User: The target is leucine-responsive regulatory protein: MILDETDKKILRLLQEDAHVTLKDIANQINLSLTPVHDRVKRLEKEGIIEKYVSILNKKKLGKNLTVYCQVTLNKQTYDVSEAFNQAVLNLPEVVECNFVSGNFDYMLKIILPDMESYHNFHQKKLSVLPAVSTINTVFVISEIKSTTVIAI

The starting minibinder is: SKSLKDKVMEKLGEMDAFLEKLGGGKYSLKRPLSDSSYDLLITFLEQLRAVVENNRSQFGDALDAILAEINAQIAFLKEKKAQ

Modelled complex:
């Protein structure tokens, strides 16, 4: 799928604020409403626009702690990895889980209110995941940049 | 946005509040934690200390007090883990 420059302009605007109207998009890029509407529908149908979601303010929701967990499994068989993957998918506190290259197997991103909640989560839910050998926690002190925007 | 000093002090204050809940007062515990619990809390404080040490100029007059508090909490947790 090749994006033309008009498609890219539309996507840049939508990535900044999905509430921007198609009329406002059309005005900003000097097109009428119909071609903008048709392009957005095509971008949705082709899966370039995957979905629309709200981005929530973590701090206003009291979710003030972000951590990364480096997890090593004691065995790297398909069945062991699949059991781990399925268990993590059921943990809503885990917002990212990636199988990674390097000296550990998985990198998890976890968002929680505070150190007390993480201590409880670590002991009761994280340490009991299938086949876990080690968990190394890295605490985010300052979030410099966090964006869903993809440069195009 | 908050300065690095403000963010570190916020995290240290959260740790201080958590430790108070675990004990009957500052630097006390009503019951022992597991080894992994001690390690988790010590790791948090050691990482926080490293941030402060690597960024000393950003802490000004508060530097010595912040490091002393972090070191006191680490020493307390290490002592309790050894018991």

Model: All structures and binding effects here are computational predictions, with no experimental measurements behind them.

User: What do D35K and F44Y do to the binder?

Model: They are expected to leave affinity about the same, so the starting design remains the parent sequence. Neither D35 nor K35 makes a lasting target contact. Further along helix 2, Y44 rests against target M115 and F139 just as F44 does, which suggests that either aromatic ring can cover this hydrophobic patch.

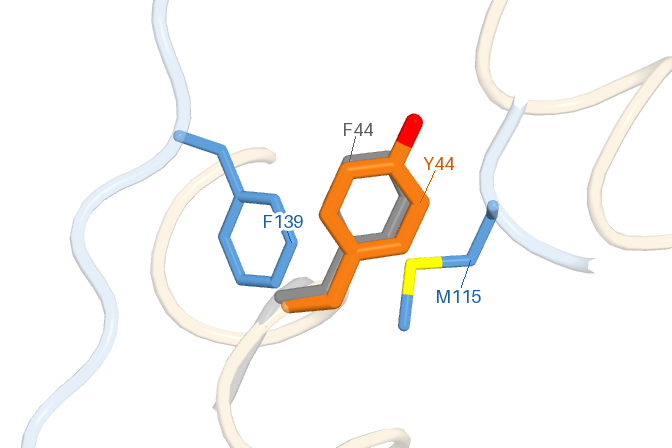
F44Y beside target M115 and F139, with the old side chain gray, the new one orange and target residues blue. Each close-up shows one of several predicted models, with close polar atoms joined by dashes; the discussion ignores those that don't recur across predictions.

User: What about K11T with L40F?

Model: Little change in affinity is expected, and neither is kept. In helix 1, K11T trades a hydrogen bond to the backbone of target N64 for a faint contact with I141. In helix 2, F40 retains leucine's contacts with target M115, Y118, H119 and H122 and also reaches F139. Binder E14 and A17 gain contacts, while K21 loses a salt bridge and Q47 a hydrogen bond, so the changes may cancel.

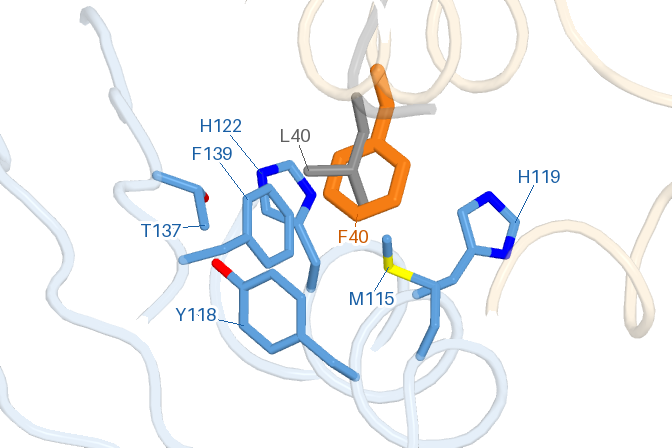
L40F with target M115, Y118, H119, H122, T137 and F139.

User: And L33Y with L41F?

Model: Predicted affinity stays about level, and the parent sequence stands. Y33 reaches from a loop to target H119, and F41 in helix 2 lies against target M115 and H119, where the leucines contribute little. However, binder F18, S36 and L40 lose contacts, possibly offsetting what the new rings add.

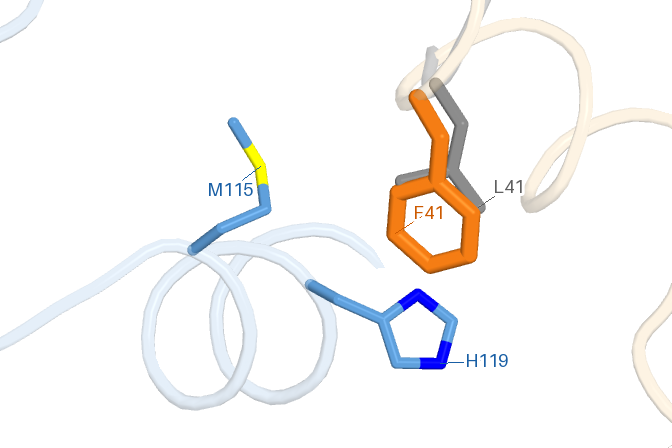
L41F with target M115 and H119.

User: How does the variant with K2E and S28K fare?

Model: It is expected to enhance affinity greatly and becomes the parent sequence. Neither loop position 2 nor strand position 28 holds a steady target contact before or after, so direct contacts do not explain the gain. Elsewhere, binder E14 gains a hydrogen bond to the backbone of target M115 but sits against the like-charged D114, and binder K21 loses its salt bridge to target E116.

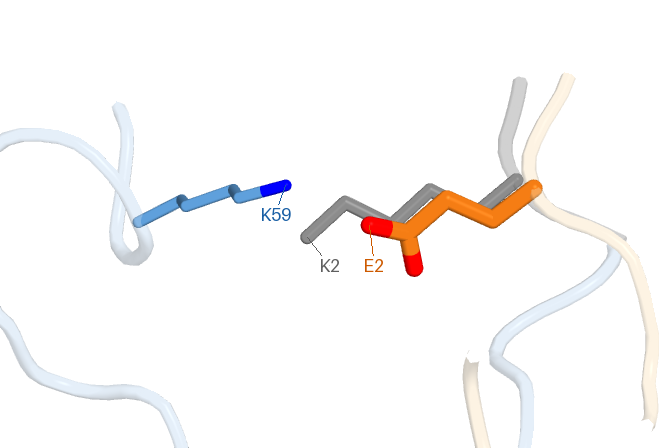
K2E with target K59.

User: What happens with E2I, S36E and L41Q?

Model: These are expected to reduce affinity sharply and are dropped. Position 2 still has no lasting contact. In helix 2, E36 replaces serine's hydrogen bond to target Q123 with bonds to H122 and S127, while Q41 meets target H119 instead of grazing M115. Placing a polar amide near that methionine may be costly, though the substitutions cannot be judged separately.

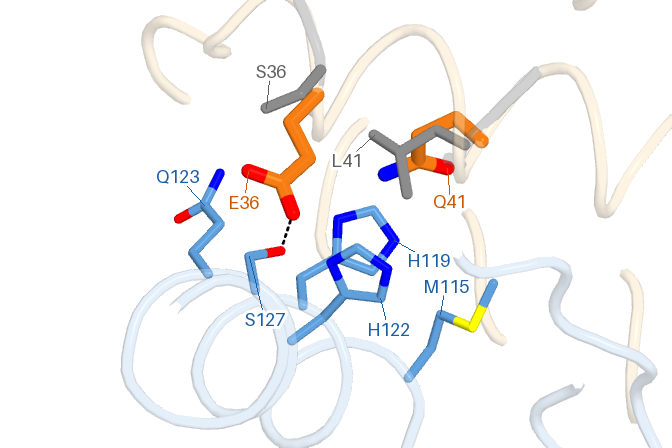
S36E and L41Q with target M115, H119, H122, Q123 and S127.

User: How about S37L and L48Y?

Model: Affinity is expected to be essentially unchanged, so neither helix 2 substitution carries forward. L37 lacks serine's hydroxyl but still lies against target H119 and hydrogen bonds to it through the binder backbone. Y48 makes fuller contact with target I141 than leucine does. Binder A17 and F18 lose contacts, which may balance the gains.

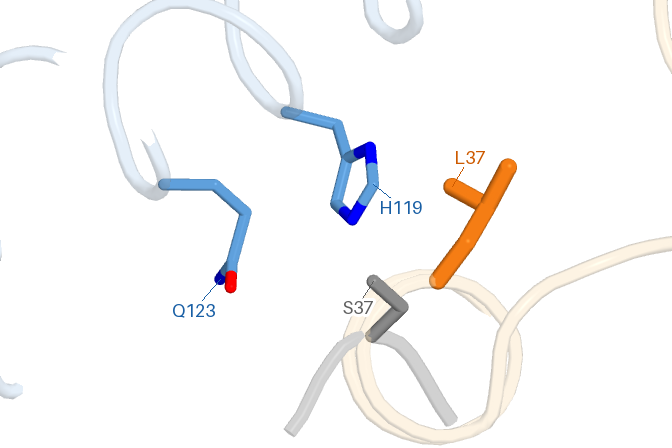
S37L with target H119 and Q123.

User: What do K11W and S34Y give?

Model: The pair is expected to reduce affinity, and the parent sequence stays. W11 gives up lysine's bond to target N64, lies against L65 and I141, and hydrogen bonds to the I141 backbone. In the loop, Y34 loses serine's light contact with target Q123. Tryptophan's added contacts do not explain the decline, and either substitution could be responsible.

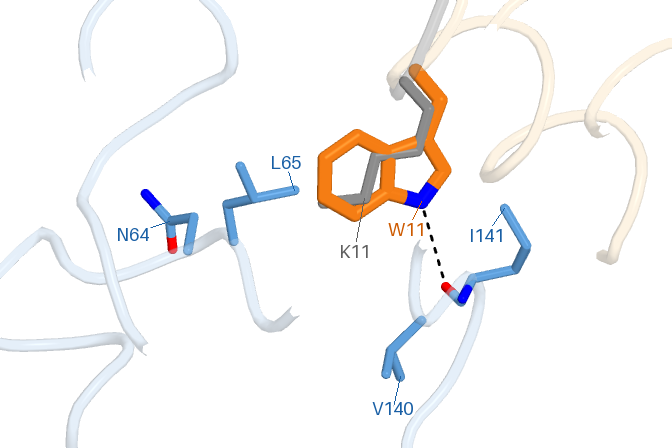
K11W with target N64, L65, V140 and I141.

User: And K11L with L33Y?

Model: This variant is expected to enhance affinity, and both substitutions join the parent sequence. L11 exchanges the hydrogen bond to target N64 for hydrophobic packing against I141, which binder V51 now also meets. Y33 settles against target H119, which L33 only brushes. Better packing at these sites plausibly outweighs a lost salt bridge between binder R31 and target E116.

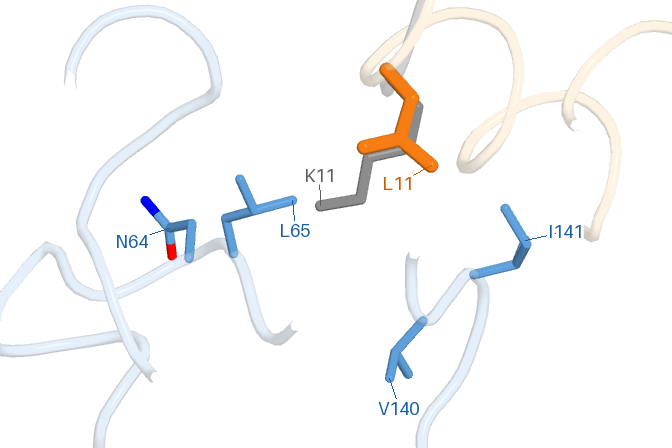
K11L with target N64, L65, V140 and I141.

User: What is the effect of L4S and F18V?

Model: A large reduction in affinity is expected, so both are discarded. In helix 1 of the parent sequence, L4 grazes target I141 and F18 spans target M115, E116 and H119. The variant has no reliably predicted binding arrangement. Valine is probably too short to replace the ring, although L4S may contribute.

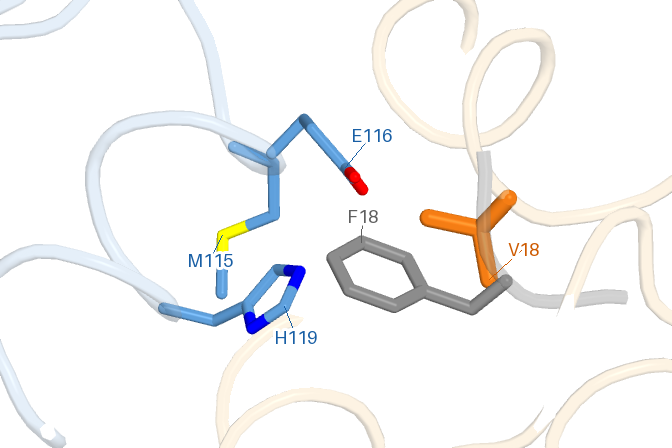
F18V with target M115, E116 and H119.

User: What about K7L with F18I?

Model: They are expected to reduce affinity severely and are not kept. The complex is too uncertain to assign new contacts. K7L removes the helix 1 amine that hydrogen bonds to target S142, and F18I puts a branched side chain where a flat ring meets target M115, E116 and H119. Hydrophobicity alone may be insufficient at position 18.

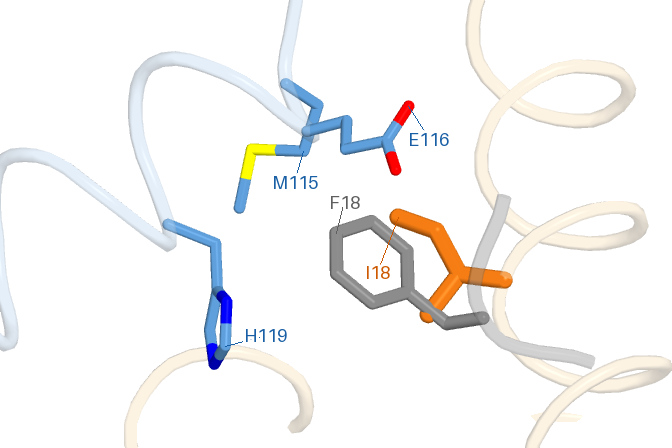
F18I, laid onto the earlier design's pose, with target M115, E116 and H119.

User: How do E14Q, R31E and L41F fare together?

Model: They are expected to enhance affinity, giving a new parent sequence. In helix 1, Q14 keeps glutamate's packing against target D114 and M115 and its hydrogen bond to the M115 backbone, but carries no negative charge beside D114. In the loop, E31 drops arginine's faint contacts with target H119 and N120. F41 lies against target H119, whereas L41 only skims M115. Relief of repulsion is a plausible reason, though no variant isolates it.

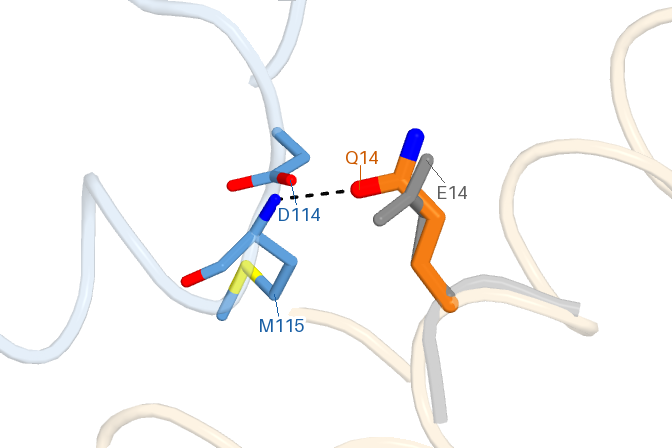
E14Q with target D114 and M115.

User: What follows from Q14H, F18N and F41T?

Model: Predicted affinity falls steeply, and the parent sequence is retained. The variant cannot be placed on the target with confidence. It replaces the glutamine that bonds to the backbone of target M115 and swaps the rings at 18 and 41, both against target H119, for small polar side chains. That probably strips away too much packing surface.

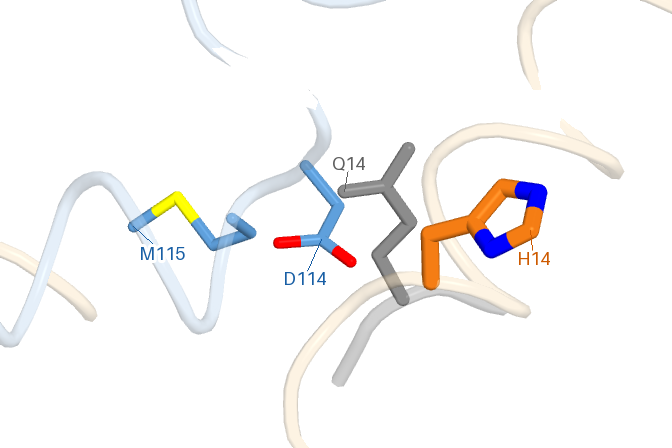
Q14H, overlaid on the earlier design's pose, with target D114 and M115.

User: And A17L, L40F and F44Q?

Model: This set is expected to reduce affinity greatly and is dropped. No dependable complex emerges. In the parent sequence, the small A17 in helix 1 sits against target E116, where leucine might crowd, and F44 covers target M115 and F139, which glutamine may suit poorly. L40F is tolerated alongside K11T, so suspicion leans toward the other two, although the parent sequence differs.

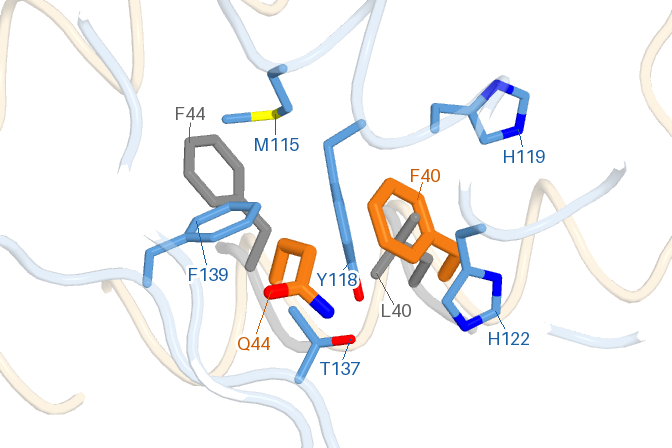
L40F and F44Q with target M115, Y118, H119, H122, T137 and F139.

User: What do L11K, F41K and L48F do?

Model: Much lower affinity is expected, so none carries forward, and the bound arrangement is uncertain. Lysines replace L11 against target I141 and F41 against target H119, putting charges where partial burial is probably costly. L48 only brushes target I141, and the effect of enlarging it here is unclear.

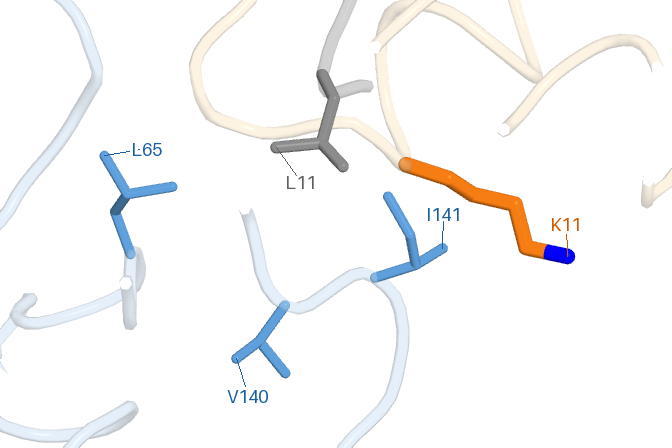
L11K, placed on the earlier design's pose, with target L65, V140 and I141.

User: What about L11K paired with K28P?

Model: The pair is expected to reduce affinity strongly and is set aside. K11 regains its hydrogen bond to the backbone of target N64 but gives up leucine's packing on I141, and binder Q14 loses its hold on target D114 and M115. Position 28 has no stable target contact either way, but proline lacks a backbone NH and could distort that binder strand.

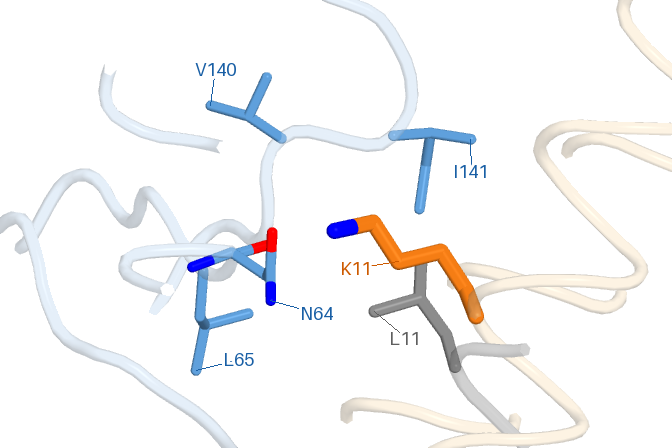
L11K with target N64, L65, V140 and I141.

User: How does S37M with L48Y turn out?

Model: It is expected to reduce affinity markedly, leaving the parent sequence in place. S37 hydrogen bonds to target H119 and Q123, and methionine replaces its hydroxyl with a longer nonpolar chain. Y48 adds bulk near target I141. Yet S37L with L48Y is tolerated in an earlier parent sequence, and without a trustworthy structure for this variant, the contacts do not explain the difference.

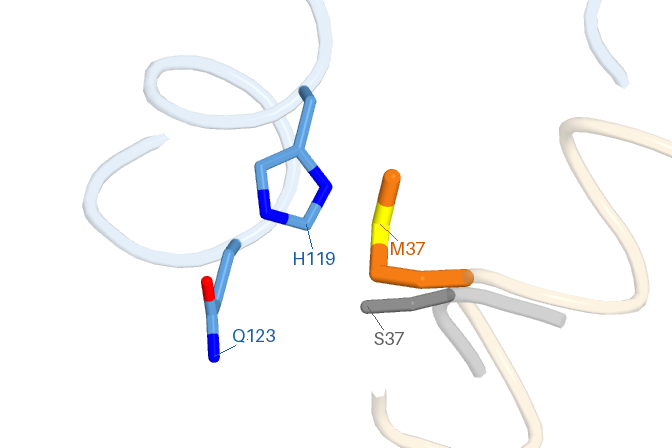
S37M with target H119 and Q123.

User: And L11W, S37N and F44Y?

Model: A large drop in affinity is predicted, and none is adopted. W11 spreads beyond target I141 to L65, F139 and V140, but binder V51 loses its contact with I141. N37 keeps a hydrogen bond to target H119 and loses the one to Q123, which binder S34 also releases. Y44 preserves phenylalanine's contacts. Both variants containing W11 fare poorly, hinting that its bulk unsettles neighboring interactions.

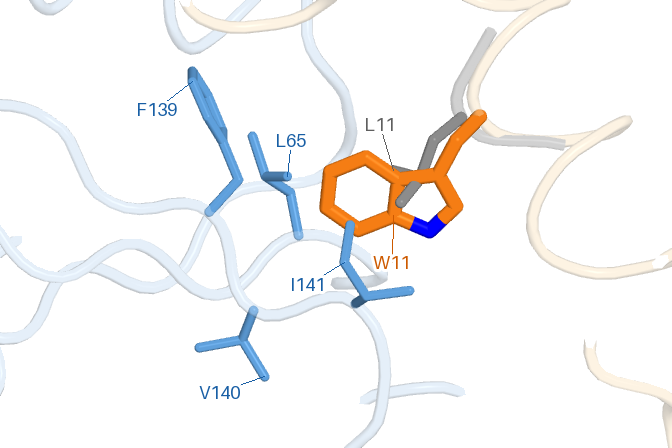
L11W with target L65, F139, V140 and I141.

User: What happens with F18N and T43Y?

Model: They are expected to reduce affinity heavily and are discarded. No convincing bound structure is predicted. T43 in helix 2 only grazes target T137, whereas F18 lies across target M115, E116 and H119. Every variant replacing F18 behaves this way, which points to the ring's importance, though each carries other substitutions.

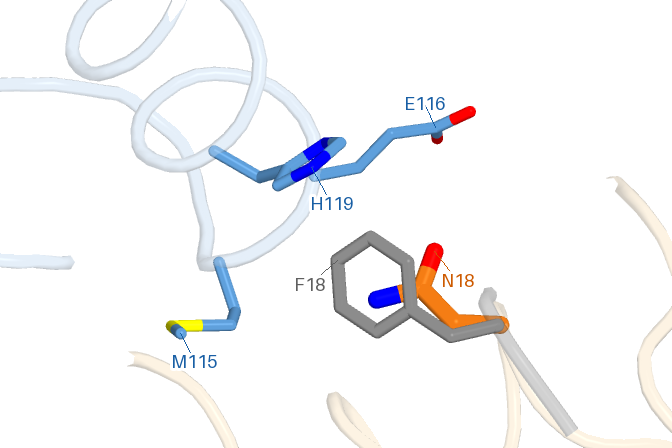
F18N, laid onto the earlier design's pose, with target M115, E116 and H119.

User: What about V8H with L40F?

Model: This variant is expected to reduce affinity greatly, so the parent sequence holds. Its position on the target is unresolved. V8 in helix 1 lightly touches target I141, and a larger, more polar histidine may fit poorly there. Alternatively, F40, though tolerated earlier, may crowd the site around target M115 and H119 now that binder F41 is beside it.

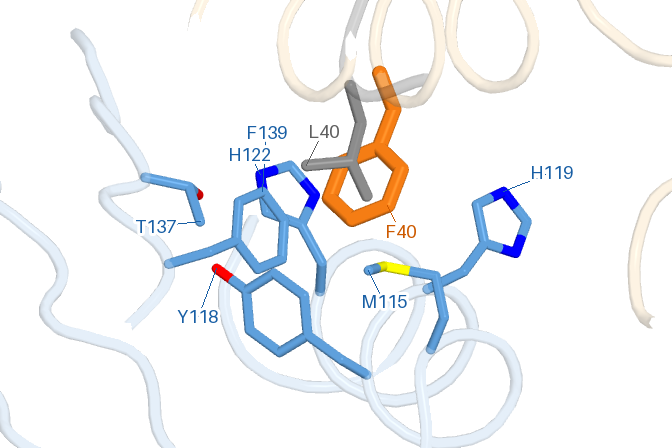
L40F with target M115, Y118, H119, H122, T137 and F139.

User: Which design is best overall?

Model: The one carrying K2E, K11L, E14Q, S28K, R31E, L33Y and L41F, which together are expected to enhance affinity greatly over the start. Its interface is confidently predicted, and its sequence is: SESLKDKVMELLGQMDAFLEKLGGGKYKLKEPYSDSSYDLFITFLEQLRAVVENNRSQFGDALDAILAEINAQIAFLKEKKAQ

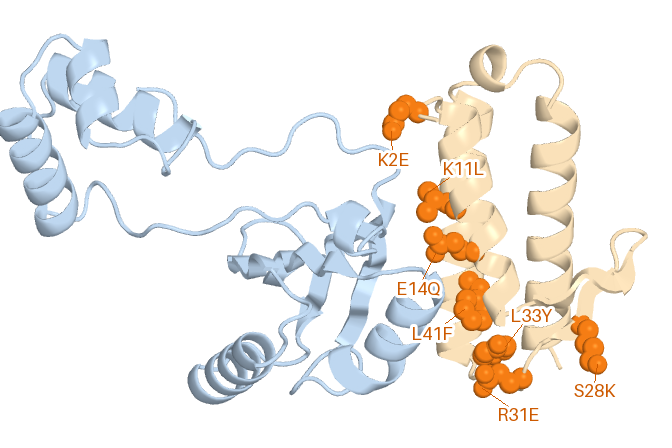
The whole final complex, with the target pale blue, the binder pale orange and side chains that differ from the start as orange spheres.

User: What does this target want from a binder?

Model: The predictions favor a hydrophobic, largely aromatic center. Binder F18, L40 and F44 surround target M115, with L40 extending to Y118 and H122 and F44 to F139, while binder Y33 and F41 add rings against target H119. Target I141 appears best served by moderately sized aliphatic side chains, as in binder L11 and V51.

Around that center, they favor a neutral amide at binder position 14, bonding to the backbone of target M115 without repelling D114. Binder S34, S36 and S37 supply hydrogen bonds to target Q123, binder Q47 to the backbone of target T137 and F139, and binder K7 to target S142. In the final model, binder E2 also forms a salt bridge with target K59.

The predictions disfavor replacing F18, putting polar or charged residues at 41, and using lysine or tryptophan at 11. Glutamine at 44 and proline at 28 also warrant caution. Because the substitutions come in groups, these preferences are inferences, but they suggest that an added contact is worth most when the central packing stays intact.